Nanobody design against Hermansky-Pudlak syndrome 5 protein

The target was Hermansky-Pudlak syndrome 5 protein from Entelegynae, possibly a single domain of it.

Target sequence: MATGGICPPRISYILAELEDVDAVFAPIKTASRVKYTCFDVSRHYVVFGTNAGGVIFLQNDTLSYIKTVTAKEGPVCQVALSPDENVVAFATR

Starting nanobody, numbered sequentially: QVQLVESGGGLVQAGGSLRLSCAASGFTVSTYNMHWYRQAPGKEREWVAAIRGGDGKIHYADSVKGRFTISRDNAKNTVYLQMNSLKPEDTAVYYCNVISFSGDFEIDNYWGQGTQVTVSA

Modelled complex:
Amino acid sequence: MATGGICPPRISYILAELEDVDAVFAPIKTASRVKYTCFDVSRHYVVFGTNAGGVIFLQNDTLSYIKTVTAKEGPVCQVALSPDENVVAFATR
Amino acid sequence: QVQLVESGGGLVQAGGSLRLSCAASGFTVSTYNMHWYRQAPGKEREWVAAIRGGDGKIHYADSVKGRFTISRDNAKNTVYLQMNSLKPEDTAVYYCNVISFSGDFEIDNYWGQGTQVTVSA
Repeated sequence: MATGGICPPRISYILAELEDVDAVFAPIKTASRVKYTCFDVSRHYVVFGTNAGGVIFLQNDTLSYIKTVTAKEGPVCQVALSPDENVVAFATR
Repeated sequence: QVQLVESGGGLVQAGGSLRLSCAASGFTVSTYNMHWYRQAPGKEREWVAAIRGGDGKIHYADSVKGRFTISRDNAKNTVYLQMNSLKPEDTAVYYCNVISFSGDFEIDNYWGQGTQVTVSA
């Protein structure tokens, strides 16, 4: 599986428990368009690290939107789900 | 430009039925995964149903299985949600959604403005 580009030398790594991750409650708008640079696939999820600084979670089976976790630190360049799907790790610029 | 317009909501008594419509423009509904969501006051938006692009495989949330039916009319470029045996807990704003991927590593996420469904006891 090809992953997006190379993380820059100053990398912040963030671990977040999925149960404790705040849902993005921004007002739902009619459209968003973001580029993704990395992704991971697990039993229940497909997750995308985006250049807008968020990690988008979709349900694996339906590709339905679940939530966006905001990486507050900047664009995401790596993402990984733990095997038990309880933790997501992502690297930001 | 992509646009989704929901309609068909309203006030109905428990046990009643409503059919929601999602008229789409700017893309062909039969080639993309189309979804219905709902959001009750004070709750997070919850997924309700999906119809897969291409083969039309259908999925439902457990809370609506057997009562709701998703379908599409490709000639009208419209997705429907037939809601039967409605309960007060089905009261929510219902949203149509498409999320799509391009070959340029883009994710597009589009929502309609929603249509209110109110089910009275």

All structures and binding effects here were computed, and would need to be confirmed by experiment.

Step 1 made the swaps F101Y/N109Y in CDR3 of the starting nanobody, and predicted affinity was far lower. F101 had rested against target F48 and L58, while N109 had made a backbone hydrogen bond with target S32. The variant had no reliable pose. A hydroxyl beside those nonpolar residues or a bulky ring at 109 could have been responsible, and the start remained the working design.

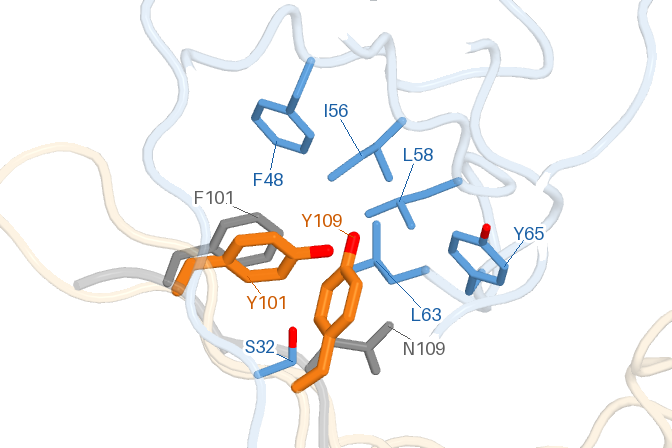
F101Y/N109Y near target S32, F48, L58 and Y65, with old side chains gray, new ones orange and target residues blue. Only one of the repeated predictions is pictured each time, with dashes for its possible hydrogen bonds; the text goes by what most predictions agree on, which may be fewer bonds.

Step 2 tried I107R/Y110F, which was predicted to be strongly deleterious. I107 had paired its backbone with target V34 and set its side chain against target Y36, F48 and I56; Y110 had touched target A31. No dependable complex emerged. A charge in that hydrophobic patch seems the likelier problem, although the swaps were not tested apart.

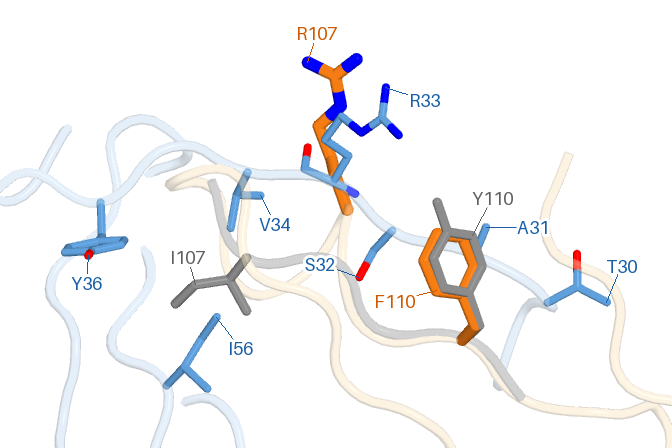
I107R/Y110F laid onto the earlier pose, with target A31, V34, Y36 and I56.

Step 3 introduced N109I alone, and predicted affinity increased. Isoleucine kept the backbone hydrogen bond with target S32 and added contact with the ring of target Y65. Its branched, nonpolar side chain suits both a strand and an aromatic neighbor, which probably outweighed the loss of a salt bridge between binder E106 and target K35. This became the working design.

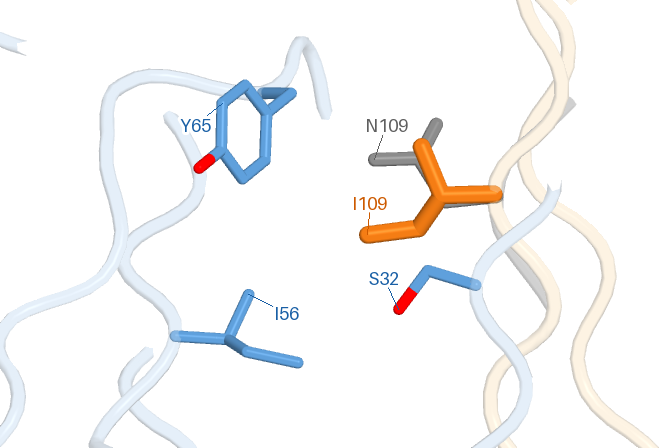
N109I with target S32, I56 and Y65.

In step 4, I107Y lowered predicted affinity sharply. The isoleucine had been lying against target Y36 and F48, and with tyrosine the binder could not be placed with confidence. This single swap suggests that the site favors a compact aliphatic side chain over a large ring with a polar tip.

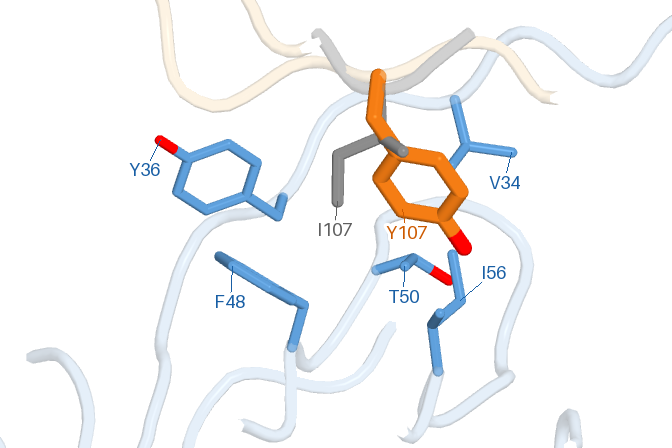
I107Y laid onto the earlier pose, with target V34, Y36, F48 and I56.

Step 5 combined D104A/F105I/E106Y/I107Q and was far inferior by the score. These CDR3 residues had run along the target strand from R33 to Y36, with D104 forming a salt bridge to target K35. The swaps removed two acids beside basic residues and put a polar amide at 107. Any of these might explain the lack of a credible pose.

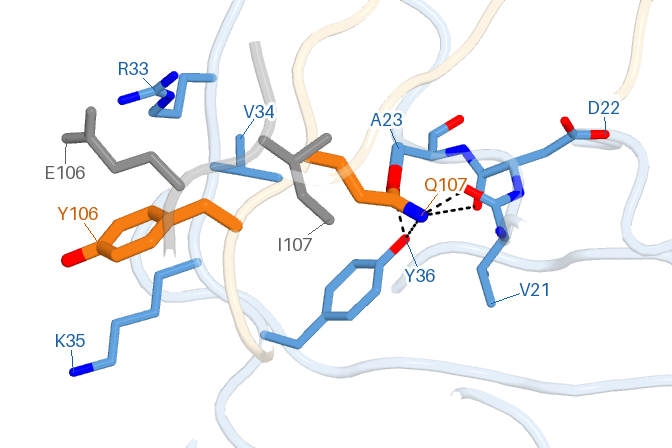
E106Y and I107Q with target R33, V34, K35 and Y36.

With F105G/Y110L in step 6, predicted affinity decreased. Glycine preserved the backbone bond to target Y36 but had no side chain to lay against it, and L110 touched target T30 instead of A31. The pose shifted, bringing binder F27 and Y32 onto target I28 while breaking the salt bridge from binder D104 to target K35. The new contacts apparently did not make up for the losses.

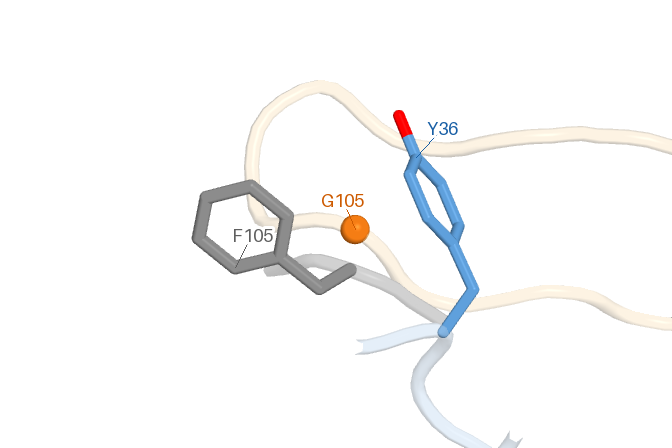
F105G beside target Y36, with the old binder laid onto the new pose.

Step 7 tested D104N/F105R, and predicted affinity was lower. The nanobody adopted a different pose, in which these positions had left target K35 and Y36. N104 hydrogen-bonded to target D84 and touched V87, while R105 only grazed target L15 and E17. Losing the acid at 104 may have loosened the original arrangement, but the pair could not be separated.

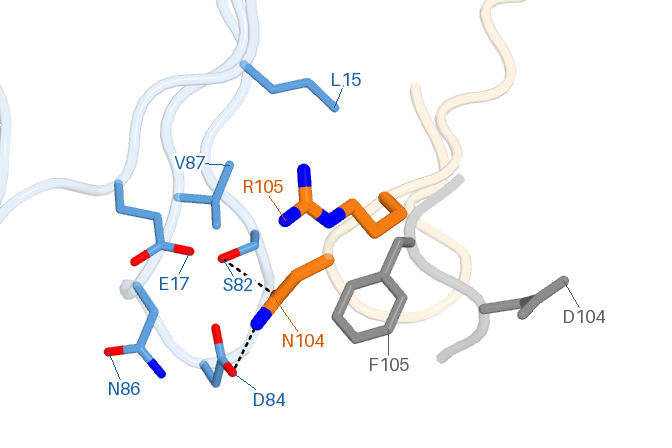
D104N/F105R with target L15, E17, D84 and V87, the old binder laid onto the new pose.

Step 8, F105P/I109G, brought a large drop in predicted affinity and left the pose unresolved. Both positions had made backbone hydrogen bonds, 105 with target Y36 and 109 with target S32. Proline lacks an amide hydrogen, and glycine is flexible and offers nothing to target Y65, so both ends of the strand pairing may have suffered.

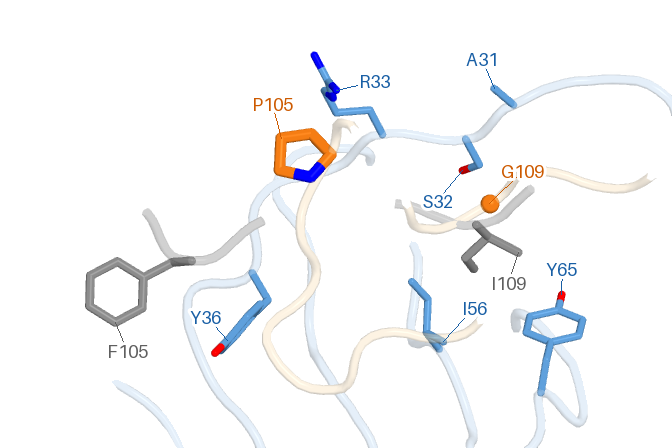
F105P/I109G laid onto the earlier pose, with target S32, Y36 and Y65.

The lone swap in step 9 was E106L, predicted to be highly deleterious. Glutamate had lain against target R33 and K35, and the leucine variant found no trustworthy pose. Although E106 made no salt bridge in the working design, its negative charge probably still complemented these basic neighbors.

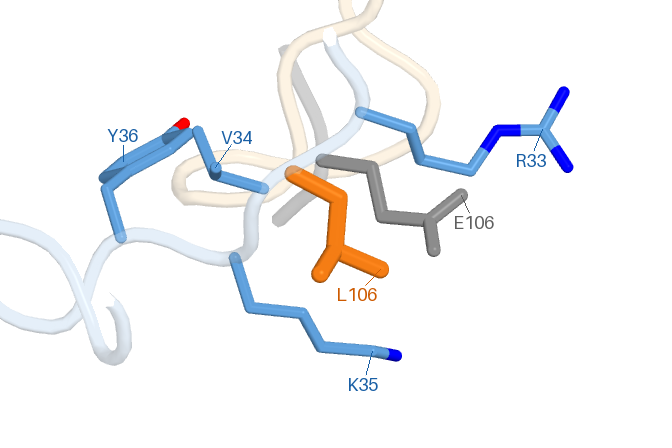
E106L laid onto the earlier pose, with target R33 and K35.

Step 10 made H59F/I99R/I107D/D108N, and predicted affinity fell steeply. H59 in CDR2 had touched target T62, I99 had met target Y65, and D108 had formed a salt bridge with target R33. The variant, which had no convincing pose, charged the nonpolar positions 99 and 107 and neutralized 108. The share of each swap is unknown.

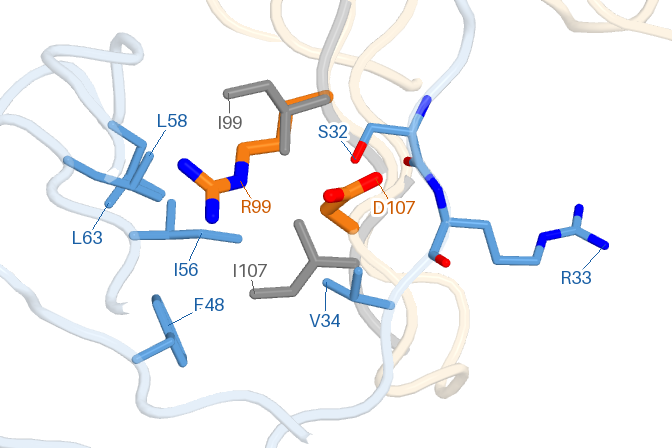
I99R and I107D laid onto the earlier pose, with target V34, F48, I56 and L58.

Step 11 brought in R52I/G54R/I58L/E106D, and predicted affinity was higher. In CDR2, position 52 had made no steady contact, but as isoleucine it met target T62; positions 54 and 58 still had no stable target partner. Binder A50 also reached T62 as W47 let go, and binder N33 hydrogen-bonded to its backbone. In CDR3, the shorter D106 formed a salt bridge with target K35, D104 lost its own, and I107 regained target I56. Either the closer fit around T62 or the repositioned acid could have helped. All four swaps entered the working design.

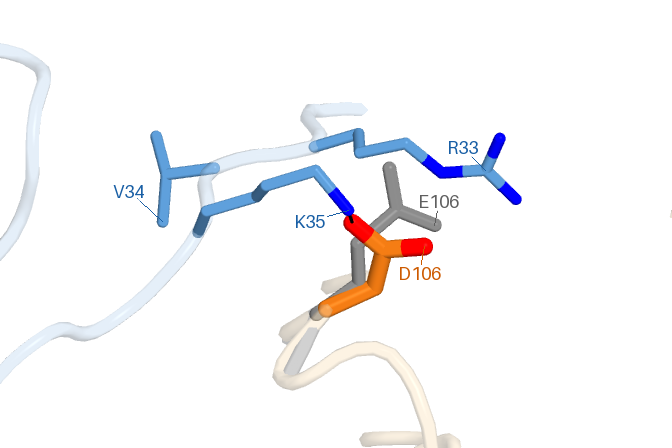
E106D with target R33, V34 and K35.

Step 12 applied D106E/I109L and proved far inferior by the score. L109 kept the contacts with target S32 and Y65. E106 formed its salt bridge with target R33 rather than K35, which paired with D104 again, while binder A50 and I52 lost target T62. These modest changes do not readily explain so large a fall.

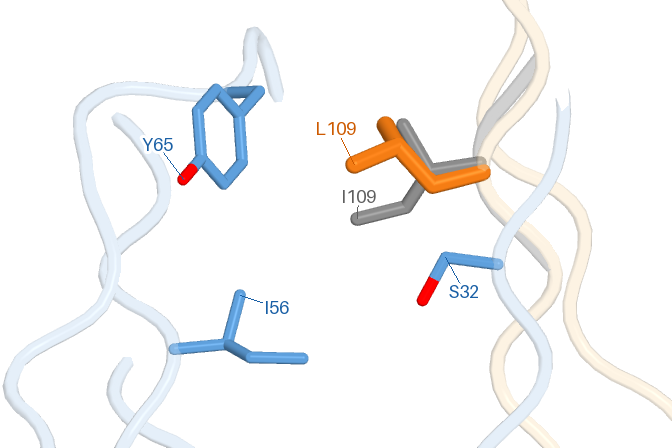
I109L with target S32, I56 and Y65.

For I99E/D104T/F105Y/I109L in step 13, predicted affinity was much lower. I99 and I109 had both touched target Y65, and D104 and F105 had bonded to target K35 and Y36. No pose was well supported. A charge beside Y65 and the missing acid near K35 are plausible causes, though neither was isolated.

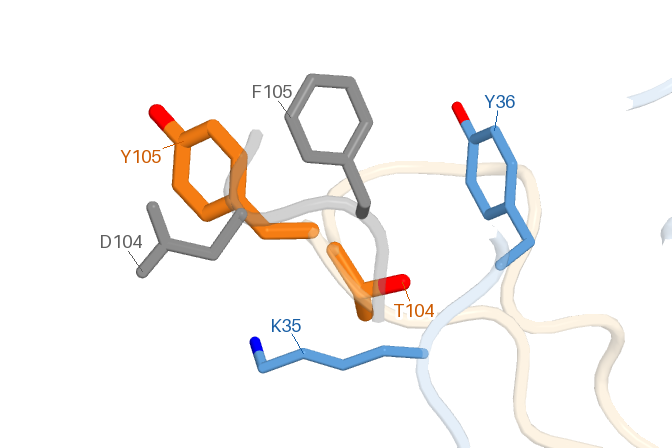
D104T and F105Y laid onto the earlier pose, with target K35 and Y36.

Step 14 tried A50S/I99L/F105L/D108R, and predicted affinity decreased greatly. The first three positions had contacted target T62, Y65 and Y36, respectively, and the variant lacked a reliable placement. D108R is the main suspect, since it turned the acidic partner of target R33 into a like charge, but the others may have contributed.

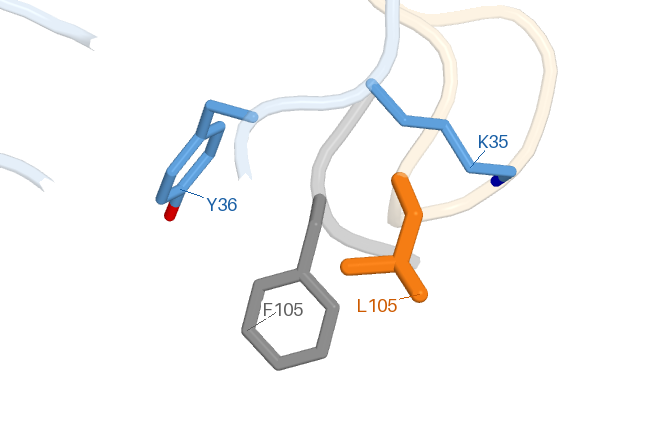
F105L laid onto the earlier pose, with target K35 and Y36.

Step 15 changed only D108E, which was predicted to be about neutral. Glutamate kept the salt bridge with target R33, suggesting that either acid can serve here. Elsewhere, binder D104 regained its salt bridge with target K35, while I52 lost target T62 and D106 lost target R33. The working design retained D108.

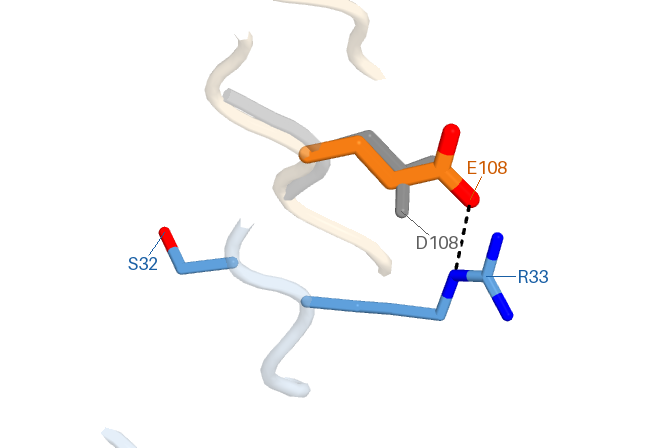
D108E with target S32 and R33.

Step 16 paired G103D/F105R and was predicted to be beneficial. R105 kept both the backbone bond and the side-chain contact with target Y36, so its long side chain could evidently stand in for the ring. Position 103 had no steady contact before or after, but binder D104 recovered its salt bridge with target K35, and framework E44 lost target F25. F105R had fared differently in step 7, where D104N accompanied it, so nearby acids may help hold this pose. Neither swap could be credited alone, and both were kept.

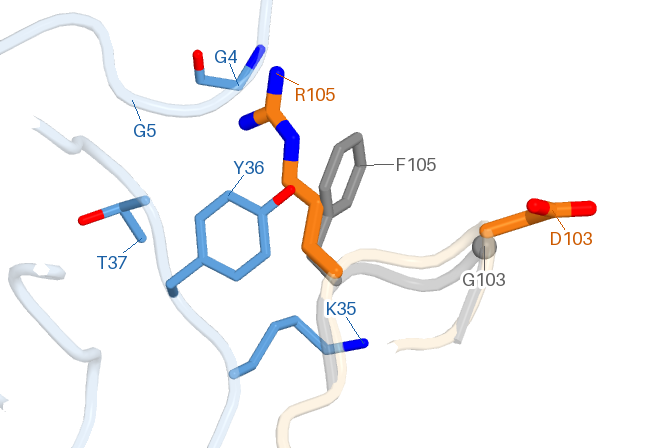
G103D/F105R with target K35, Y36 and T37.

The best design carried R52I/G54R/I58L/G103D/F105R/E106D/N109I. Its predicted affinity was far higher than that of the start, and its modelled interface was moderately confident.

Final sequence: QVQLVESGGGLVQAGGSLRLSCAASGFTVSTYNMHWYRQAPGKEREWVAAIIGRDGKLHYADSVKGRFTISRDNAKNTVYLQMNSLKPEDTAVYYCNVISFSDDRDIDIYWGQGTQVTVSA

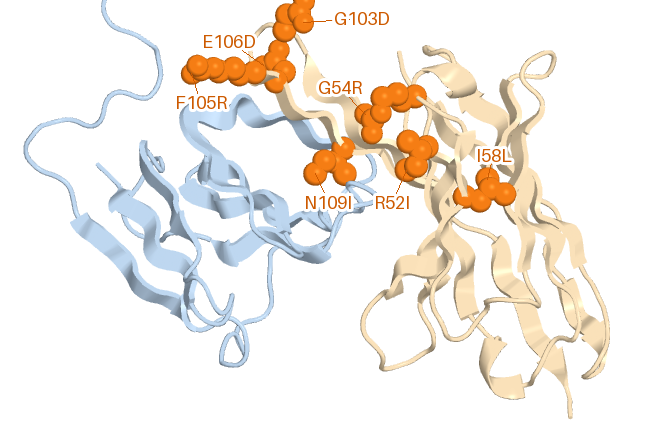
The final complex, with the target pale blue, the binder pale orange and side chains that differ from the start as orange spheres.

The predictions favor a CDR3 that pairs with the target as a strand, with the backbones of binder 105, 107 and 109 bonded to target Y36, V34 and S32. They favor isoleucine at 107, against target Y36, F48 and I56, and at 109, against target Y65. Acids at 104, 106 and 108 suit target K35 and R33, with either D or E tolerated at 108. Position 105 accepted F or, alongside D103 and D104, R against target Y36.

Around that strand, the favored design kept binder F101 on target F48 and L58, and binder Y37, I99 and W111 on target Y65. It also surrounded target T62 with binder residues including N33, A50 and I52. The clearest things to avoid are tyrosine at 107 and leucine at 106. Combined swaps argue less directly against charged or polar residues at 99 and 107, removing the acids at 104 and 108, proline or glycine in the paired strand, and even the conservative pair D106E/I109L.